A minibinder against a desulfoferrodoxin family protein

The target is a desulfoferrodoxin family protein from Eubacteriales, or possibly one domain of it.

Target sequence: MLHTQFYVCPVCGNVIYAAGEGAFNCCGISLPPLQPEEPDEAHFMHLELVDGERYVRIAHPMTKSHYISFFACVTSDRVILTKLYPEQNPEVCLPMRGHGWIYAYCNQHGLFRVHV

The 76-residue binder starts as: QGFDYTVPADASRPRIVVHVPDTDEPVYYSVRDERGRELRPSEVSQTWDPATNRVEIDLSRARLRPGARLRVRRVQ

The predicted pose of the binder on its target:
Amino acid sequence: MLHTQFYVCPVCGNVIYAAGEGAFNCCGISLPPLQPEEPDEAHFMHLELVDGERYVRIAHPMTKSHYISFFACVTSDRVILTKLYPEQNPEVCLPMRGHGWIYAYCNQHGLFRVHV
Amino acid sequence: QGFDYTVPADASRPRIVVHVPDTDEPVYYSVRDERGRELRPSEVSQTWDPATNRVEIDLSRARLRPGARLRVRRVQ
Repeated sequence: MLHTQFYVCPVCGNVIYAAGEGAFNCCGISLPPLQPEEPDEAHFMHLELVDGERYVRIAHPMTKSHYISFFACVTSDRVILTKLYPEQNPEVCLPMRGHGWIYAYCNQHGLFRVHV
Repeated sequence: QGFDYTVPADASRPRIVVHVPDTDEPVYYSVRDERGRELRPSEVSQTWDPATNRVEIDLSRARLRPGARLRVRRVQ
């Protein structure tokens, strides 16, 4: 499992990730590493295997002020991140094969993850 | 567009990855120290991967002290 930390600028939306520790500043703001939590009911991740890849969906608003901003997967050898934008469907097909973590970031409620 | 990066106390320098939306032109970042000197290709390497919408910035070959601050800015 790659050790990965995610950072998001609340002003410009810049998305950064890195293995290990570091200090990032963006738009005059010191960015804390996002701390993942188990999903609550509002951020429950519906998962399905589709042709050996992971399809992920959350029943969640996708408005300009409240949306799922990205999904990511982290395995032993890769990190794949898909950025989403308001008015898109809150879903992704991640080319993730095998075990690892799936992350979802809500711009208002933070980072969530599940193990698969 | 960009950010600042500060080298951690243990001096570890992970690869930094920045998400970059779809674009039809290559994306690169200038990396400058606190005095404004641009780090040379022998100090910083970067890989633009449009298939995964990212730029990897590798600082492992740079001689950076803990607490060193770098300015990372998208070129154009």

The site centres on two target strands, G13 to A19 and A23 to C26, and the loop between them, with L81 to Y85 alongside. The binder meets it edge to edge. On its first strand, D4 and T6 make backbone hydrogen bonds to target N25 and A23; on its second, V17 and H19 do the same with target Y17 and V15. All structures and binding changes here are computed, not measured.

With R69V, the modelled complex seems about as tightly bound as before. Neither arginine nor valine keeps steady contact with the target from this spot on the binder's sixth strand, and the starting design remains the running best.

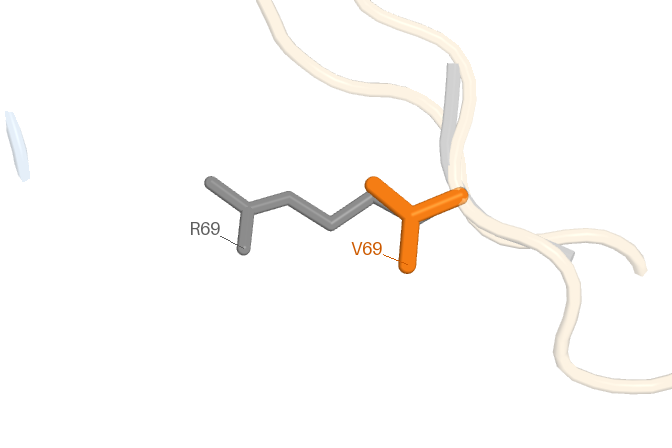
R69V, with no target residue near enough to draw; close-ups show the old side chain in gray, the new in orange and target residues in blue. Each close-up shows one of several predicted models, with close polar atoms joined by dashes; the discussion ignores those that don't recur across predictions.

Introduced together, Y5F/T52E/R63G/L70I are a predicted improvement for binding and become the running best. Binder F5 lies against target G22 and F24 as the tyrosine did, position 52 still only grazes target L81, and 63 and 70 have no lasting contact. Elsewhere, binder V18 gains packing against target N14 and I16, and binder P21 against G13. That closer fit may explain the gain, but no single swap can be credited.

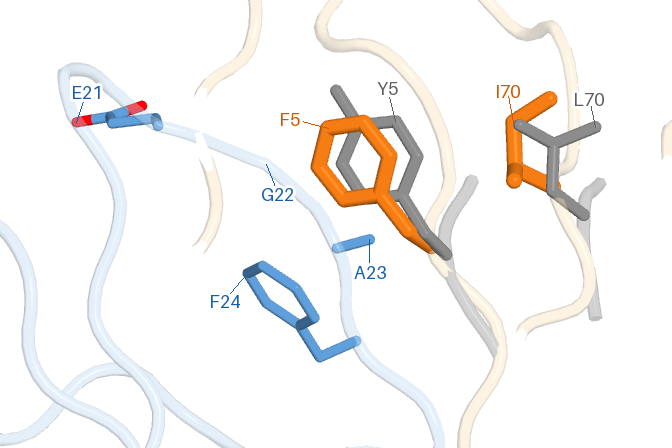
Y5F and L70I, with target E21, G22, A23 and F24.

Adding D4Y to the binder is expected to make binding much weaker. The backbone hydrogen bond to target N25 survives, so the contacts do not explain the drop.

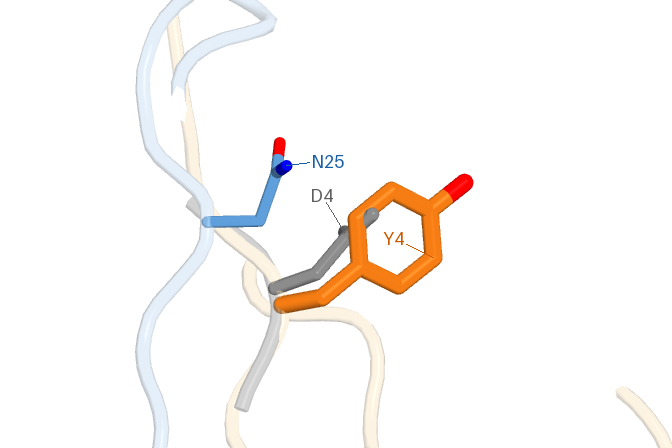
D4Y beside target N25.

Scoring of D22P places it above the running best for predicted binding, and it is carried forward. The aspartate in this binder loop rested on target Y85 and hydrogen-bonded to it through the backbone. Proline keeps only the packing, and neighbouring binder P21 loses contact with target N14. Perhaps a stiffer loop and a nonpolar ring against the tyrosine outweigh those losses.

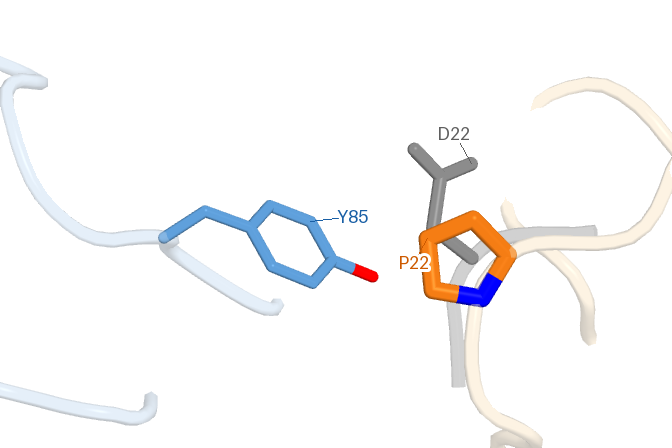
D22P beside target Y85.

With G2S/F5L/E52D/N53L, the modelled complex seems far more loosely bound. Binder L5 reaches target F24 but no longer G22, position 52 loses its slight touch on L81, and 2 and 53 remain marginal. Binder P8 shifts from target G22 toward G20. Most tellingly, the backbone bonds from binder D4 and T6 to target N25 and A23 disappear. The first strand appears to come unpaired, though which swap is responsible is unclear.

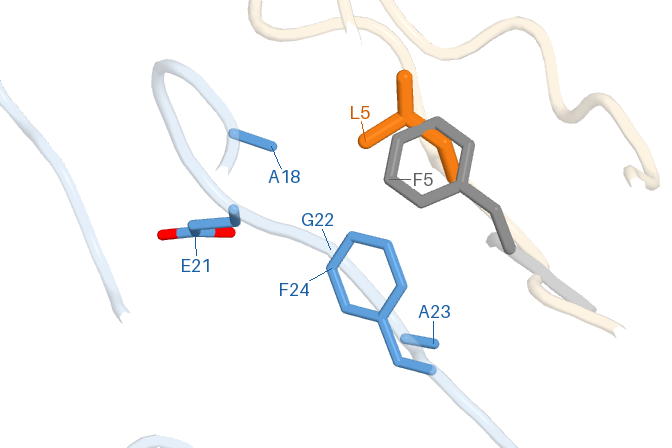
F5L, with target A18, E21, G22, A23 and F24.

On its own, G2I is a predicted setback for binding. The glycine brushed target C26 and C27, and isoleucine merely brushes N25 and C26. Binder Q1 picks up target C12 and a hydrogen bond to N14, but binder F3 loses target I16, which may be the more valuable, hydrophobic contact.

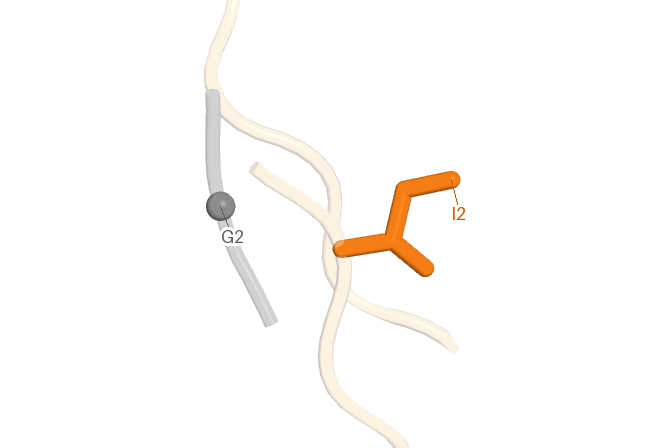
G2I, with no target residue close enough to show.

Adding T6P should, by the model, weaken binding greatly. Proline has no amide hydrogen, and the backbone bond to target A23 gives way to simple packing. Binder P8 trades target E21 and G22 for G20, and binder I16 comes off target F24. Breaking the strand pairing probably unsettles everything around it.

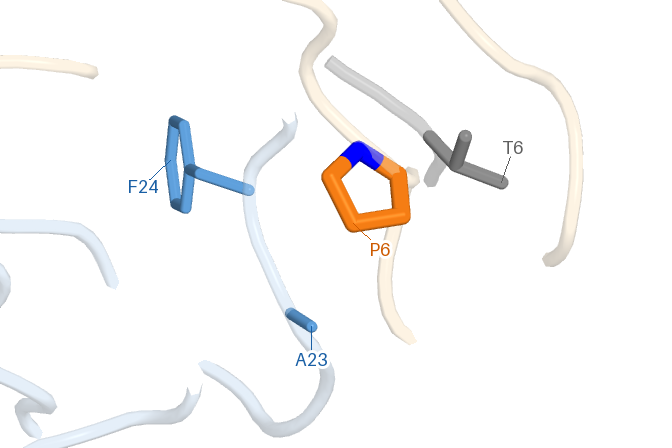
T6P, with target A23 and F24.

R54W scores far below the running best in predicted binding. The arginine, on the binder's fifth strand, hydrogen-bonded to target Y17, whereas tryptophan finds no stable partner. Binder V18 also loses target N14 and I16, and binder H19 loses L81, suggesting that the long polar side chain helps seat the second strand.

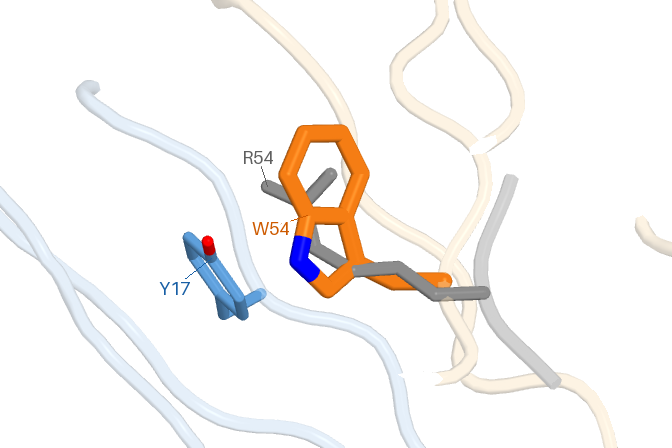
R54W beside target Y17.

With P21T, the modelled complex seems more loosely bound. The binder's proline sat against target G13, while threonine only skims C12, K83 and Y85. A glycine leaves exposed backbone that a compact ring can approach closely, and that fit is apparently worth keeping.

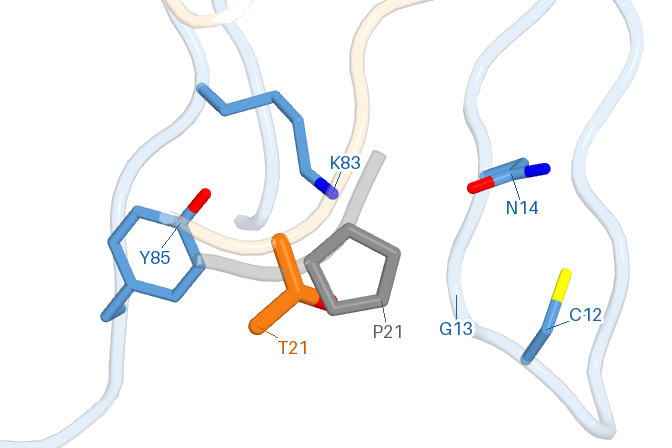
P21T among target C12, G13, N14, K83 and Y85.

Introduced into this binder, F5I sets predicted binding back. Isoleucine holds target F24 but not G22, while binder F3 loses target I16 and binder P8 loses G22. A smaller, branched side chain may support this patch less well than a flat ring.

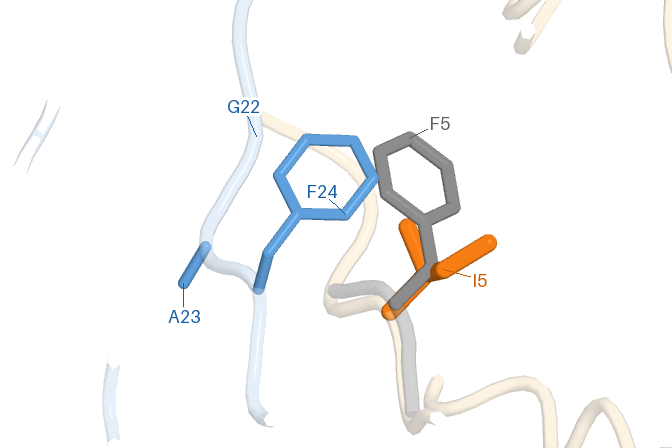
F5I, with target G22, A23 and F24.

Adding H19L is expected to loosen binding considerably. Leucine retains the backbone bond to target V15 and the contact with L81, and adds packing on V15 and Y17, yet binder P21 loses target G13. That loss may contribute, and histidine's polar ring may suit the spot better, but the contacts hardly account for so large a fall.

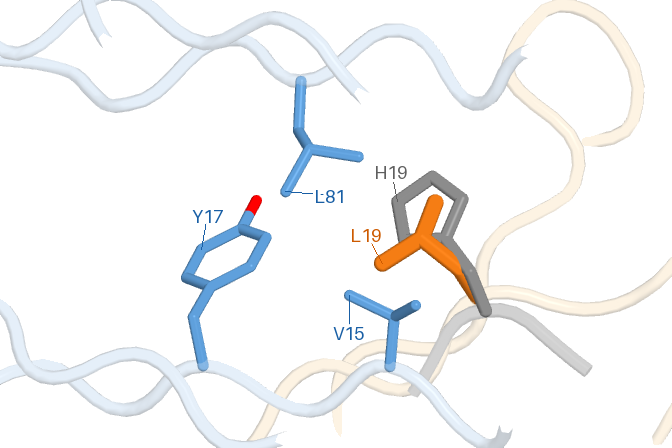
H19L among target V15, Y17 and L81.

Scoring of G2F puts its predicted binding below the running best. Despite its size, the ring only grazes target N25, C26 and C27, much as glycine grazed the cysteines. As with isoleucine, the bulk finds nothing to fill, and glycine's flexibility may be useful here.

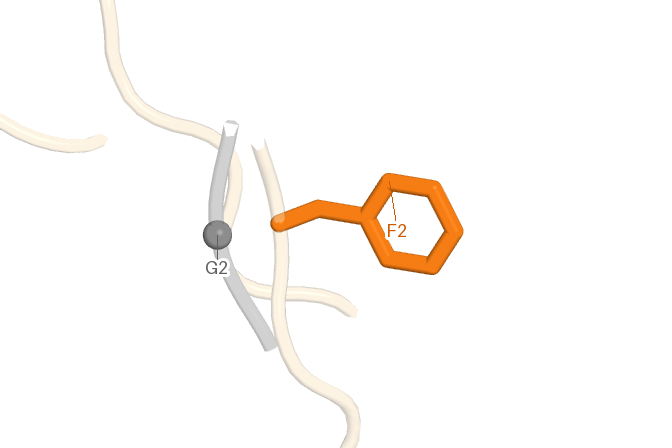
G2F, with no target residue within drawing range.

With P8I/R15Y/P22S/R54D, the modelled complex seems much more loosely bound. Binder I8 adds target A23 to E21 and G22, and Y15 turns a glancing contact into packing and a backbone bond with target A19. But binder S22 leaves target Y85, D54 lacks the arginine's hydrogen bond to Y17, and binder V18 and P21 lose their packing. The losses at 54 and 18 echo R54W, although the swaps cannot be separated here.

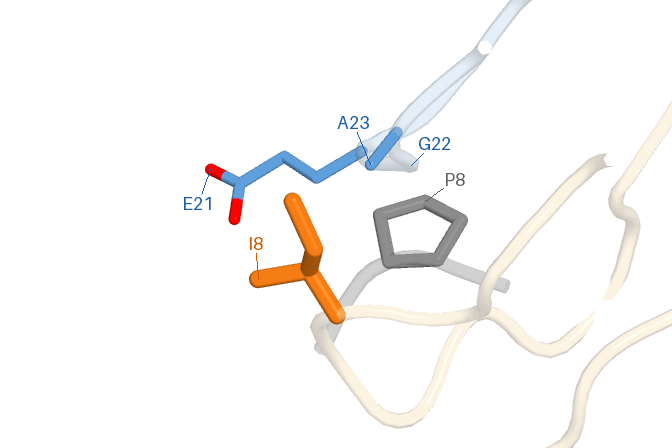
P8I, with target E21, G22 and A23.

Introduced into this binder, F5W improves predicted binding and becomes the running best. Tryptophan stays on target F24 and gives up G22, while binder T6 gains packing on target A23 and binder P8 on G20. Since isoleucine also gave up G22, that contact is unlikely to be decisive. A broad aromatic face against F24 seems the better explanation.

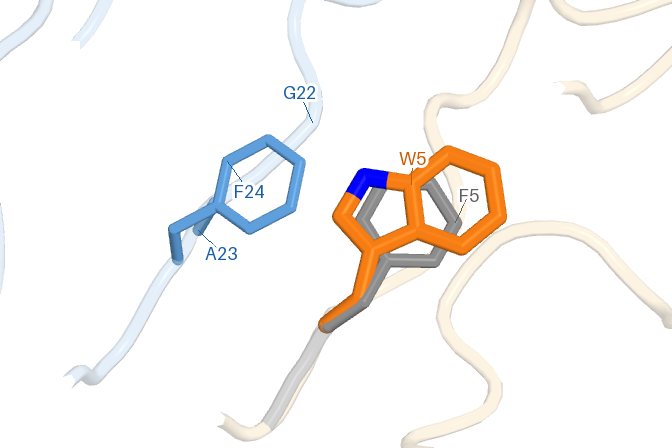
F5W, with target G22, A23 and F24.

Adding P8M should leave predicted binding about the same. Methionine keeps target E21 and G22, drops G20 and, having an amide hydrogen, can form a new backbone bond with E21. Binder W5 gains target A18, G20 and G22, while binder T6 loses its packing on A23. The changes seem to cancel, and proline stays.

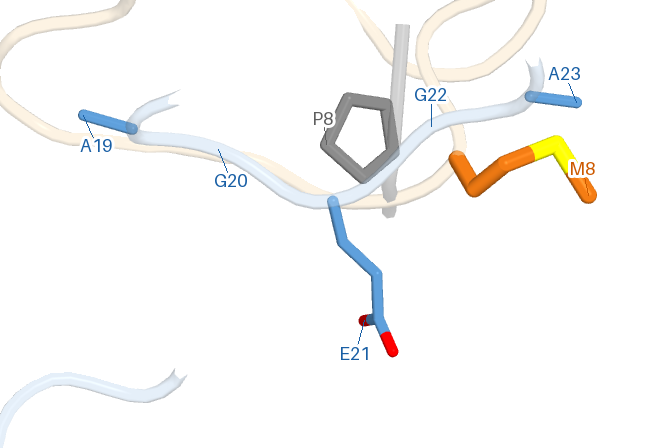
P8M beside target A19 through A23.

D4L scores below the running best for predicted binding. As with tyrosine, the backbone bond to target N25 persists and the contacts offer no reason. Aspartate's charge or small size may matter at this position.

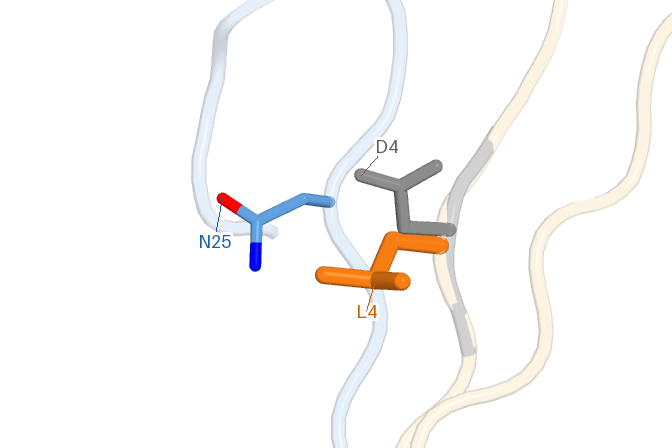
D4L beside target N25.

The best design overall is the one reached with F5W, carrying Y5W/D22P/T52E/R63G/L70I relative to the start. Its interface is modelled with confidence, and it is predicted to bind far better than the starting design.

Final sequence: QGFDWTVPADASRPRIVVHVPPTDEPVYYSVRDERGRELRPSEVSQTWDPAENRVEIDLSRAGLRPGARIRVRRVQ

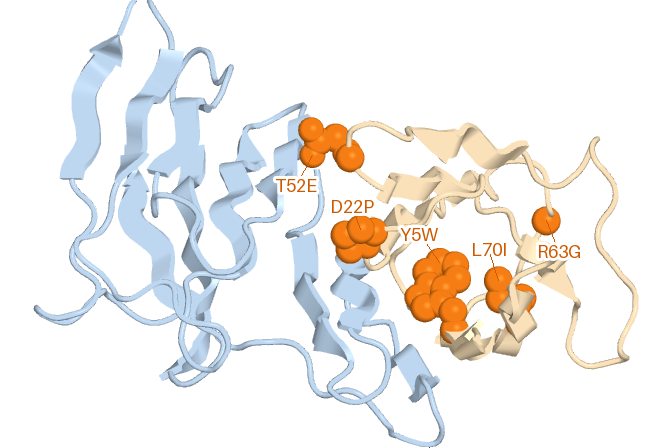
The whole final complex, with the target pale blue, the binder pale orange and side chains that differ from the start as orange spheres.

The predictions favor a binder that pairs with both target strands, through the backbone of binder positions 4 and 6 on one side and 17 and 19 on the other. Around target F24 and I16 they favor hydrophobic cover from binder F3, I16 and V18, with a large aromatic at 5, where tryptophan does best. They favor prolines at binder 21 and 22 against target G13 and Y85, arginine at 54 to reach target Y17, histidine at 19 and aspartate at 4. Binder position 8 accepts proline or methionine, and 69 arginine or valine. The things to avoid are proline at 6, a smaller aliphatic residue at 5, bulk at 2, and hydrophobic replacements at 4, 19 or 54, even where they add contacts.